Student: What surface does this minibinder cover on its target, a bacterial GCN5 N-acetyltransferase?

Tutor: It covers a helix bearing aromatic and charged side chains, along with nearby loops. Every structure here is computed, and each effect on binding is judged from those models rather than measured.

Student: The target sequence is: MEVKLRRAAEKDAEQLAEIYNYSIQHERNATFETELRTAEDRRFWIRNQHKRHPIIVAECEGRILGWASSSPYRTRSCYDGIGEFSIYVHKPFRGKGIGKRLLNELIEECRRIGHWKLLSRIFDFNHESRELCKRCGFREVGIYEKHGQLDGRWIDCVIVEKLLISVD

The starting binder is: MSDKELKKILKIAFTKIVKASIIAIKKEYPGEEDKMVREMLLKINKNALEIVKELETAKQVIQLMKAYPRMMKEEIDKQND

Here is the predicted structure of the unmutated complex.
């Protein structure tokens, strides 16, 4: 399988919505969001992509296999180099190393841009995402207990982070 | 009402909402400490005005109208420490 990594384009919008909506509808393990996204929602999201907060897609022969995105951690300038990331791999393409390739590419793009940290919040029971992060060099910082609710149930979130600069 | 007529009405209404939001953003986030959040919110609104002009069907305008408040809320919520 020949996989290409690149920045998302507005033409990708429908496929990005499909991947995100599958996670919302059928998995309920990656986001507190419950509303499905339309193609125009994802087009608007891509149009608003900041150069310092990339959206990266994995593509094979016109098919989007997954995506990884960064967003600002907080709006205060002292946090400008911290990105909060998300990663989604389409169900049929899991277990093929695509998630690792996406996250490593996001790491390298964010390092090039000048970020010093990436972080995310992962549902504690999403063992695949937690293991992926460990393989890509993230450390588990701790757990926010009962961090939010989904389907009337409290969910604990594991905080993961990776420093992108050398500190010695 | 034809799709063209509905599209025109929805574009006018959405444009008024976005322009009002721009005014409110400048009033709510006036200081130097607000510069980053103000610029991010204004960019979202500028992009919304550009996209709405590009849309060809009432259905597309409705989809943008649904996406816009979610995008704005997500950016505003990121202000919290």

Each trial is compared with the reference, the best design so far. The binder's K78 only grazes target S71, P72 and T75. Does K78F bring stronger predicted binding than the start?

Tutor: Yes, stronger binding is predicted, and K78F joins the reference. The ring lies against target P72, Y73, R74 and T75, probably covering more of that stretch.

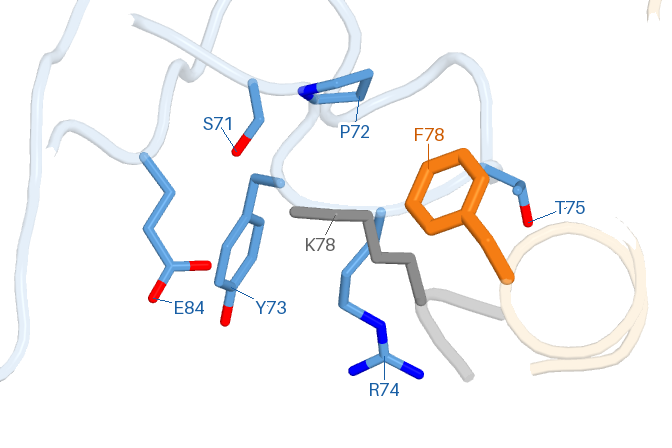
K78F near target S71 to T75, with the old side chain gray, the new one orange and target residues blue. The close-ups each come from a single predicted structure, whose polar contacts are dashed; the text follows the consensus of the predictions, so the two can differ.

Student: The binder's Y68, in helix 3, rests on target F44. Would Y68L bind less well than the reference?

Tutor: Yes, far less well in the prediction. No reliable bound arrangement emerges, suggesting that leucine cannot replace the larger aromatic ring.

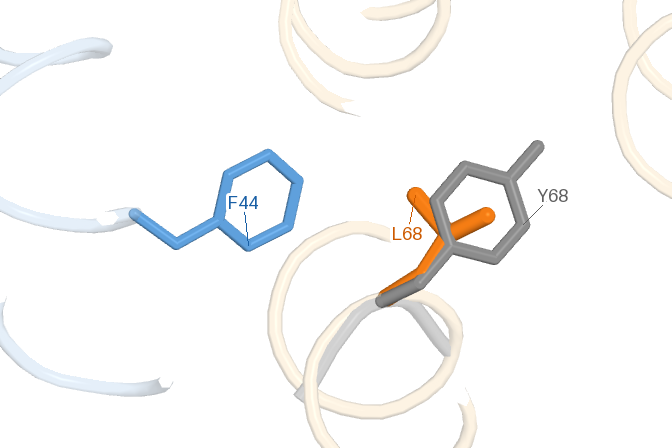
Y68L beside target F44.

Student: In binder helix 2, E54 forms salt bridges with target R43 and R47, though it lies near target E10. True or false: E54Q would boost predicted affinity.

Tutor: False; it drops sharply, and the binder's placement becomes uncertain. Glutamine is similar in size but neutral, so the charge pairing probably matters.

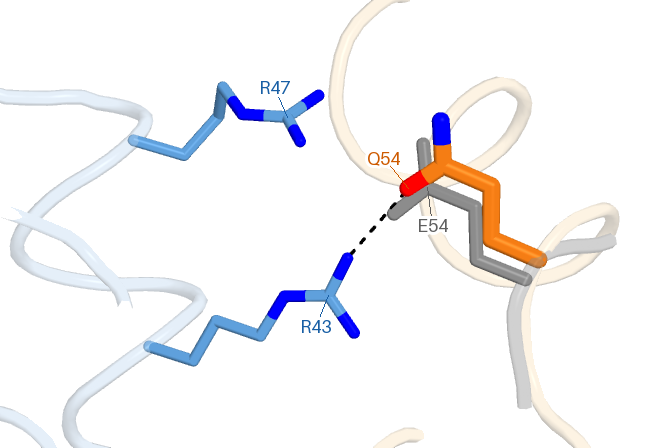
E54Q with target R43 and R47.

Student: L55, in a binder loop, just brushes target E40 and R43. Does L55Q strengthen modelled binding?

Tutor: No, it weakens greatly, leaving no dependable model of the complex. Such light contacts don't explain that; perhaps leucine supports the binder's own fold.

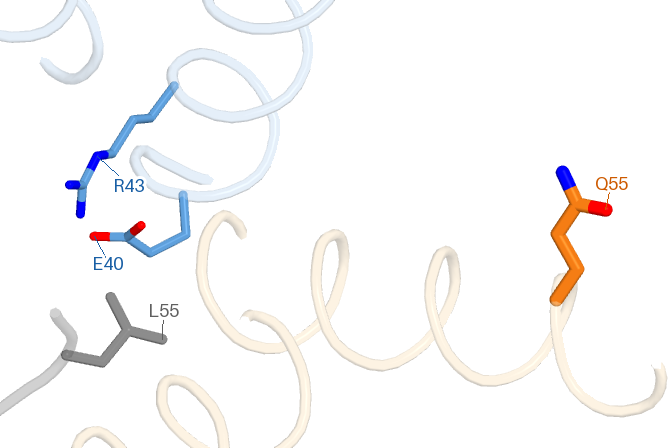
L55Q laid onto the earlier design's pose, near target E40 and R43.

Student: Q63, in binder helix 3, touches target T38 and E40 and hydrogen-bonds to the E40 backbone. Would Q63D bind less well?

Tutor: No, it is predicted to bind better, so the reference now carries K78F/Q63D. Aspartate touches both residues without that hydrogen bond. A shorter side chain may fit more easily, though the contacts don't settle it.

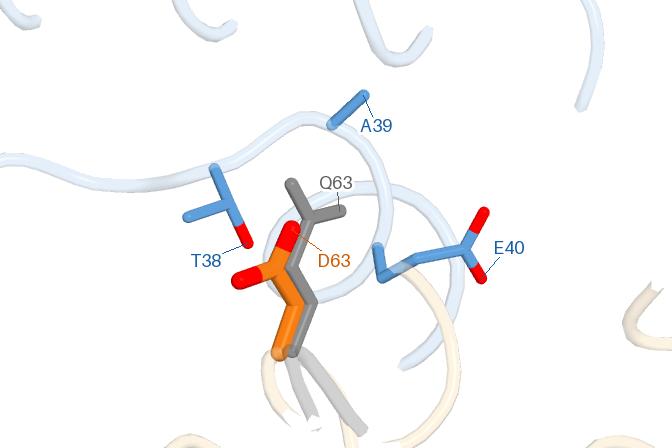
Q63D beside target T38, A39 and E40.

Student: Binder N47 touches target R47 and hydrogen-bonds to target N48, while binder L64 meets target F44. True or false: N47W/L64M would raise affinity.

Tutor: False; computed affinity falls steeply, and the binder finds no convincing position. Tryptophan may crowd a polar site, or methionine may fit poorly, but their effects can't be separated.

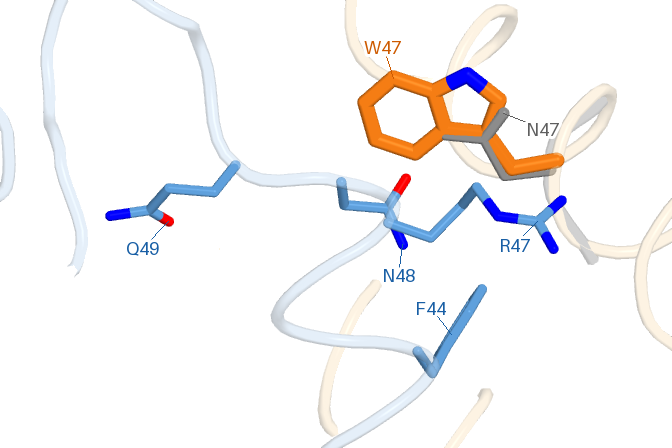
N47W laid onto the earlier design's pose, near target F44, R47, N48 and Q49.

Student: I44, in binder helix 2, leans on target F44. Does I44S bring stronger binding?

Tutor: No, predicted binding weakens. Serine hydrogen-bonds to target N48, but the F44 contact goes, as does binder N47's packing against N48. The polar bond apparently doesn't repay the lost packing.

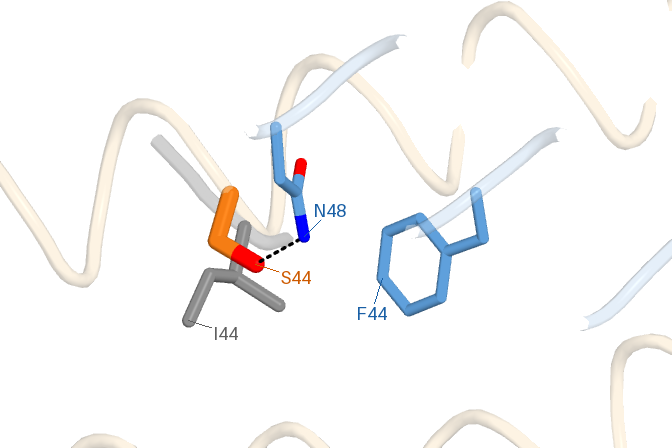
I44S with target F44 and N48.

Student: The binder's D63 sits against target T38 and E40. Would D63E bind less well?

Tutor: No, about as well in the model, and D63 stays. Glutamate hydrogen-bonds to the E40 backbone but nears that residue's negative charge, and binder R70 loses its salt bridge to target E35. These effects may cancel.

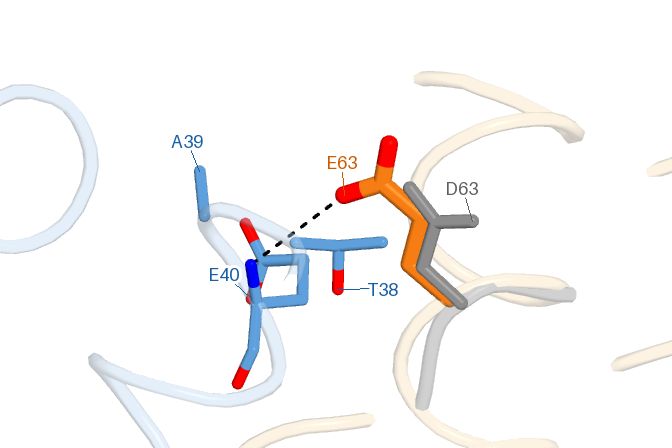
D63E beside target T38, A39 and E40.

Student: A48, in binder helix 2, also touches target F44. True or false: A48I would boost affinity.

Tutor: False; expected affinity goes far down, with no trustworthy placement of the binder. A branched side chain probably needs more room than this spot offers.

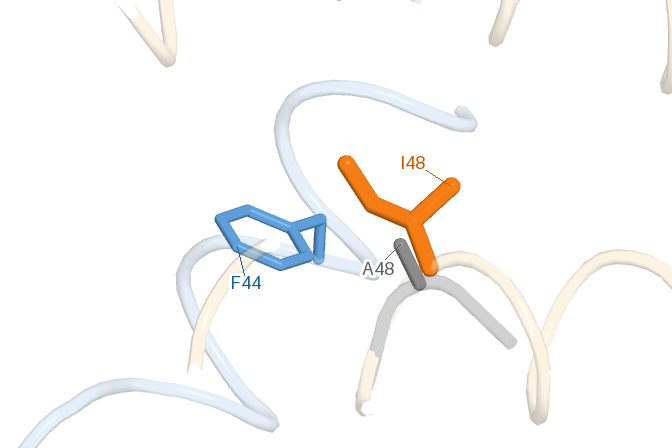
A48I beside target F44.

Student: Binder Y68 still rests on target F44. With D63 now present, does Y68L strengthen binding?

Tutor: No, predicted binding again weakens greatly. Leucine does reach F44 here, so contact alone seems insufficient without tyrosine's broad ring.

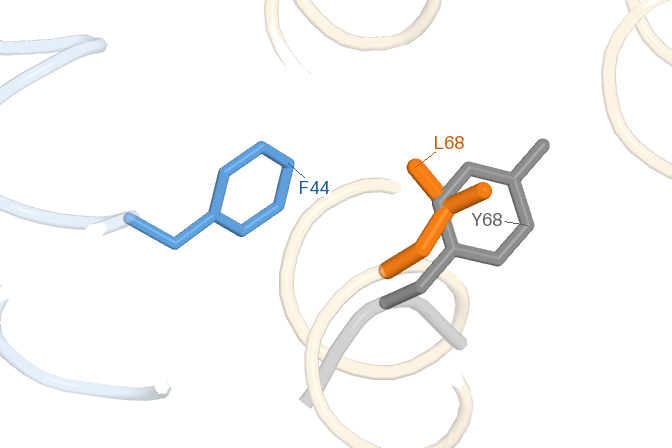
Y68L with target F44.

Student: Binder I51 contacts target F44 and R47, and binder Q79 skims target T75. Would I51F/Q79H bind less well?

Tutor: No, it is expected to bind better, and both mutations enter the reference. F51 adds target R43 to the old contacts, H79 still only skims T75, and binder E50 loses its salt bridge to target R47. Neither mutation can take the credit alone.

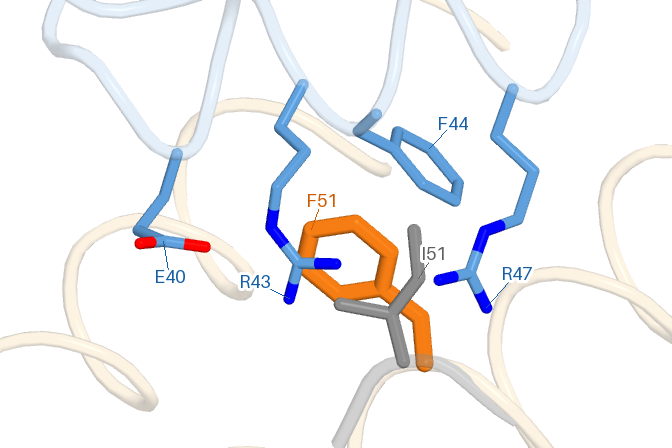
I51F among target E40, R43, F44 and R47.

Student: Back to binder A48, against target F44. True or false: A48R would raise affinity.

Tutor: False; modelled affinity falls a long way. Arginine still touches F44, but binder N47 no longer nestles against target R47 and N48. As with isoleucine, bulk probably prevents a close approach.

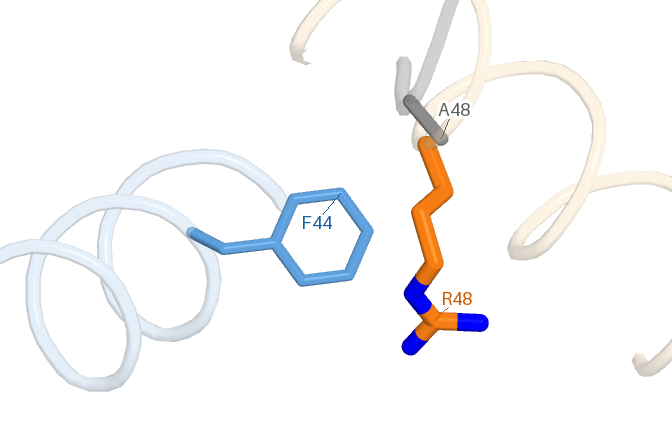
A48R beside target F44.

Student: Binder E32 makes no lasting target contact, while binder D63 meets target T38 and E40. Does E32D/D63Q bring stronger binding?

Tutor: No, computed binding is far weaker. D32 also lacks a lasting contact, and Q63 keeps only T38. Binder H79 gains contacts, but others go, including binder Y68 with target F44. The result agrees with the earlier preference for aspartate over glutamine, though E32D may contribute.

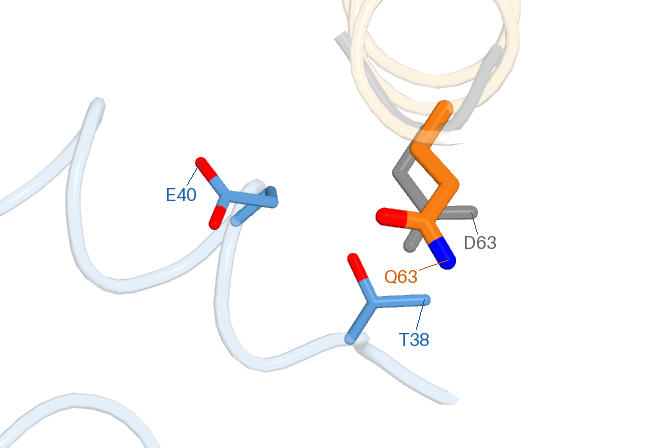
D63Q with target T38 and E40.

Student: Binder I44 lies against target F44. Would the I44L variant bind less well?

Tutor: Yes, less well by prediction. Leucine keeps that contact, but binder Y68 loses F44 and binder R70 loses its bridge to target E35. Isoleucine's particular shape may help seat the helices.

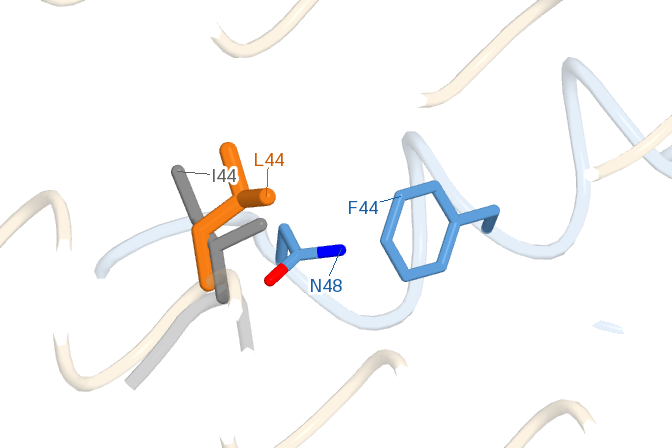
I44L near target F44 and N48.

Student: D63G removes the binder side chain that meets target T38 and E40. True or false: it would boost affinity.

Tutor: False; predicted affinity stays level, and D63 is kept. Glycine hardly reaches either residue, while binder F51 picks up target E40. Aspartate's contacts therefore look dispensable, and its earlier benefit may have come from removing glutamine.

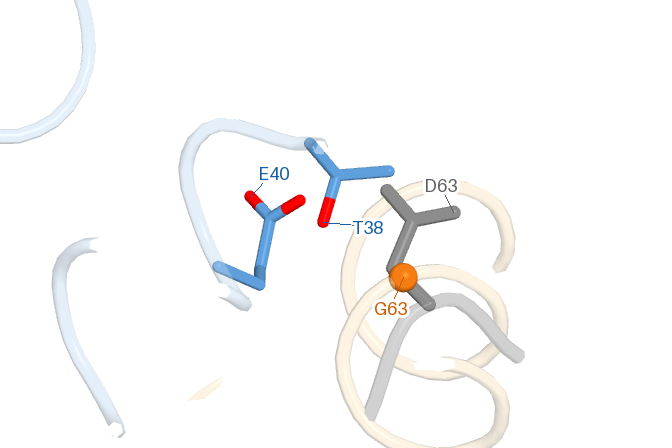
D63G beside target T38 and E40.

Student: Binder F51 spans target R43, F44 and R47. Does F51A bring stronger binding?

Tutor: No; modelled binding matches the reference, which retains F51. Alanine touches only R47, so the ring seems to add little. That hints at a role for H79 in the earlier paired gain, without proving it.

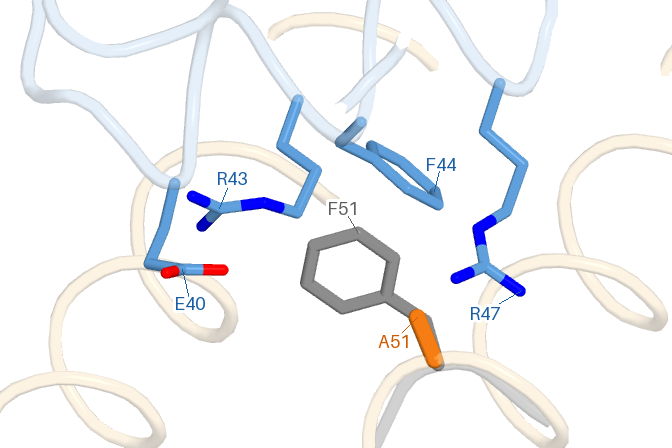
F51A among target E40, R43, F44 and R47.

Student: Binder F78 lies along target P72 to T75. Would restoring lysine with F78K make it bind less well?

Tutor: No, it is predicted to bind better, and becomes the reference. Lysine now hydrogen-bonds to target S71 and the P72 backbone. Binder H79 and D63 gain hydrogen bonds to target T75 and T38 respectively, and binder M36 reaches T75. Lysine only grazed this stretch at the start, so the intervening mutations probably changed what suits it.

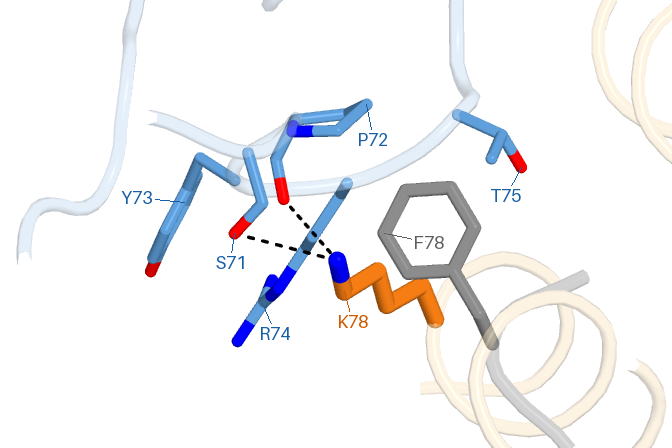
F78K along target S71 to T75.

Student: Those hydrogen bonds link binder D63 to target T38 and binder H79 to target T75. True or false: D63E/H79N would raise affinity.

Tutor: False; computed affinity goes down. N79 keeps the bond to T75, while E63 touches target T38 and E40 without one. Losing that bond or the histidine ring could be responsible.

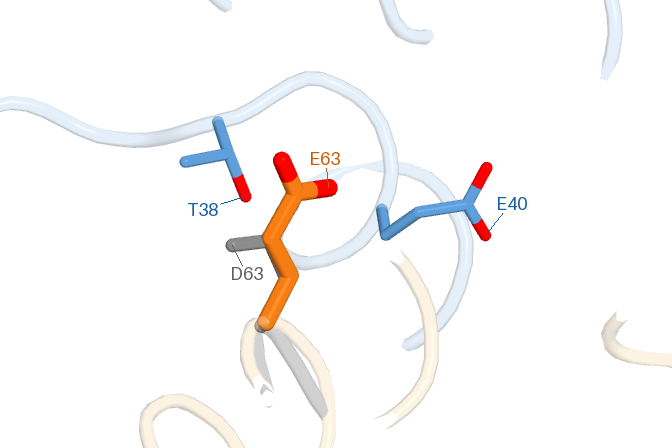
D63E with target T38 and E40.

Student: Which design comes out best overall?

Tutor: The one carrying I51F/Q63D/Q79H, predicted to bind far better than the start: MSDKELKKILKIAFTKIVKASIIAIKKEYPGEEDKMVREMLLKINKNALEFVKELETAKQVIDLMKAYPRMMKEEIDKHND

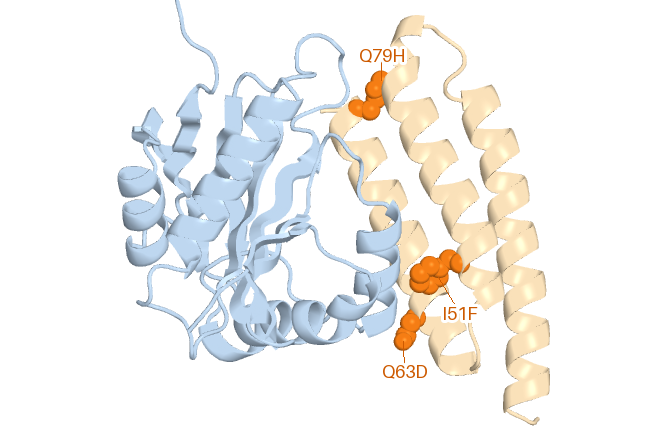
The final complex, with the target pale blue, the binder pale orange and side chains that differ from the start as orange spheres.

Student: What does this target want from a binder?

Tutor: The predictions favor a snug hydrophobic surround for target F44, built from binder I44, A48, L64, Y68 and M71. They prefer isoleucine at 44, a small residue at 48 and tyrosine over leucine at 68. Around that core, they favor an acidic residue at binder 54 facing target R43 and R47, with leucine kept at 55. Binder R70 pairs with target E35 and D41, though no trial tests it.

Binder position 51 accepts phenylalanine or alanine, and 63 does well with aspartate or glycine but less well with glutamine. In the final setting, the models favor hydrogen bonds from binder K78 and H79 to target S71, P72 and T75. They argue against adding bulk at 48, neutralizing 54, or putting serine at 44 or glutamine at 55.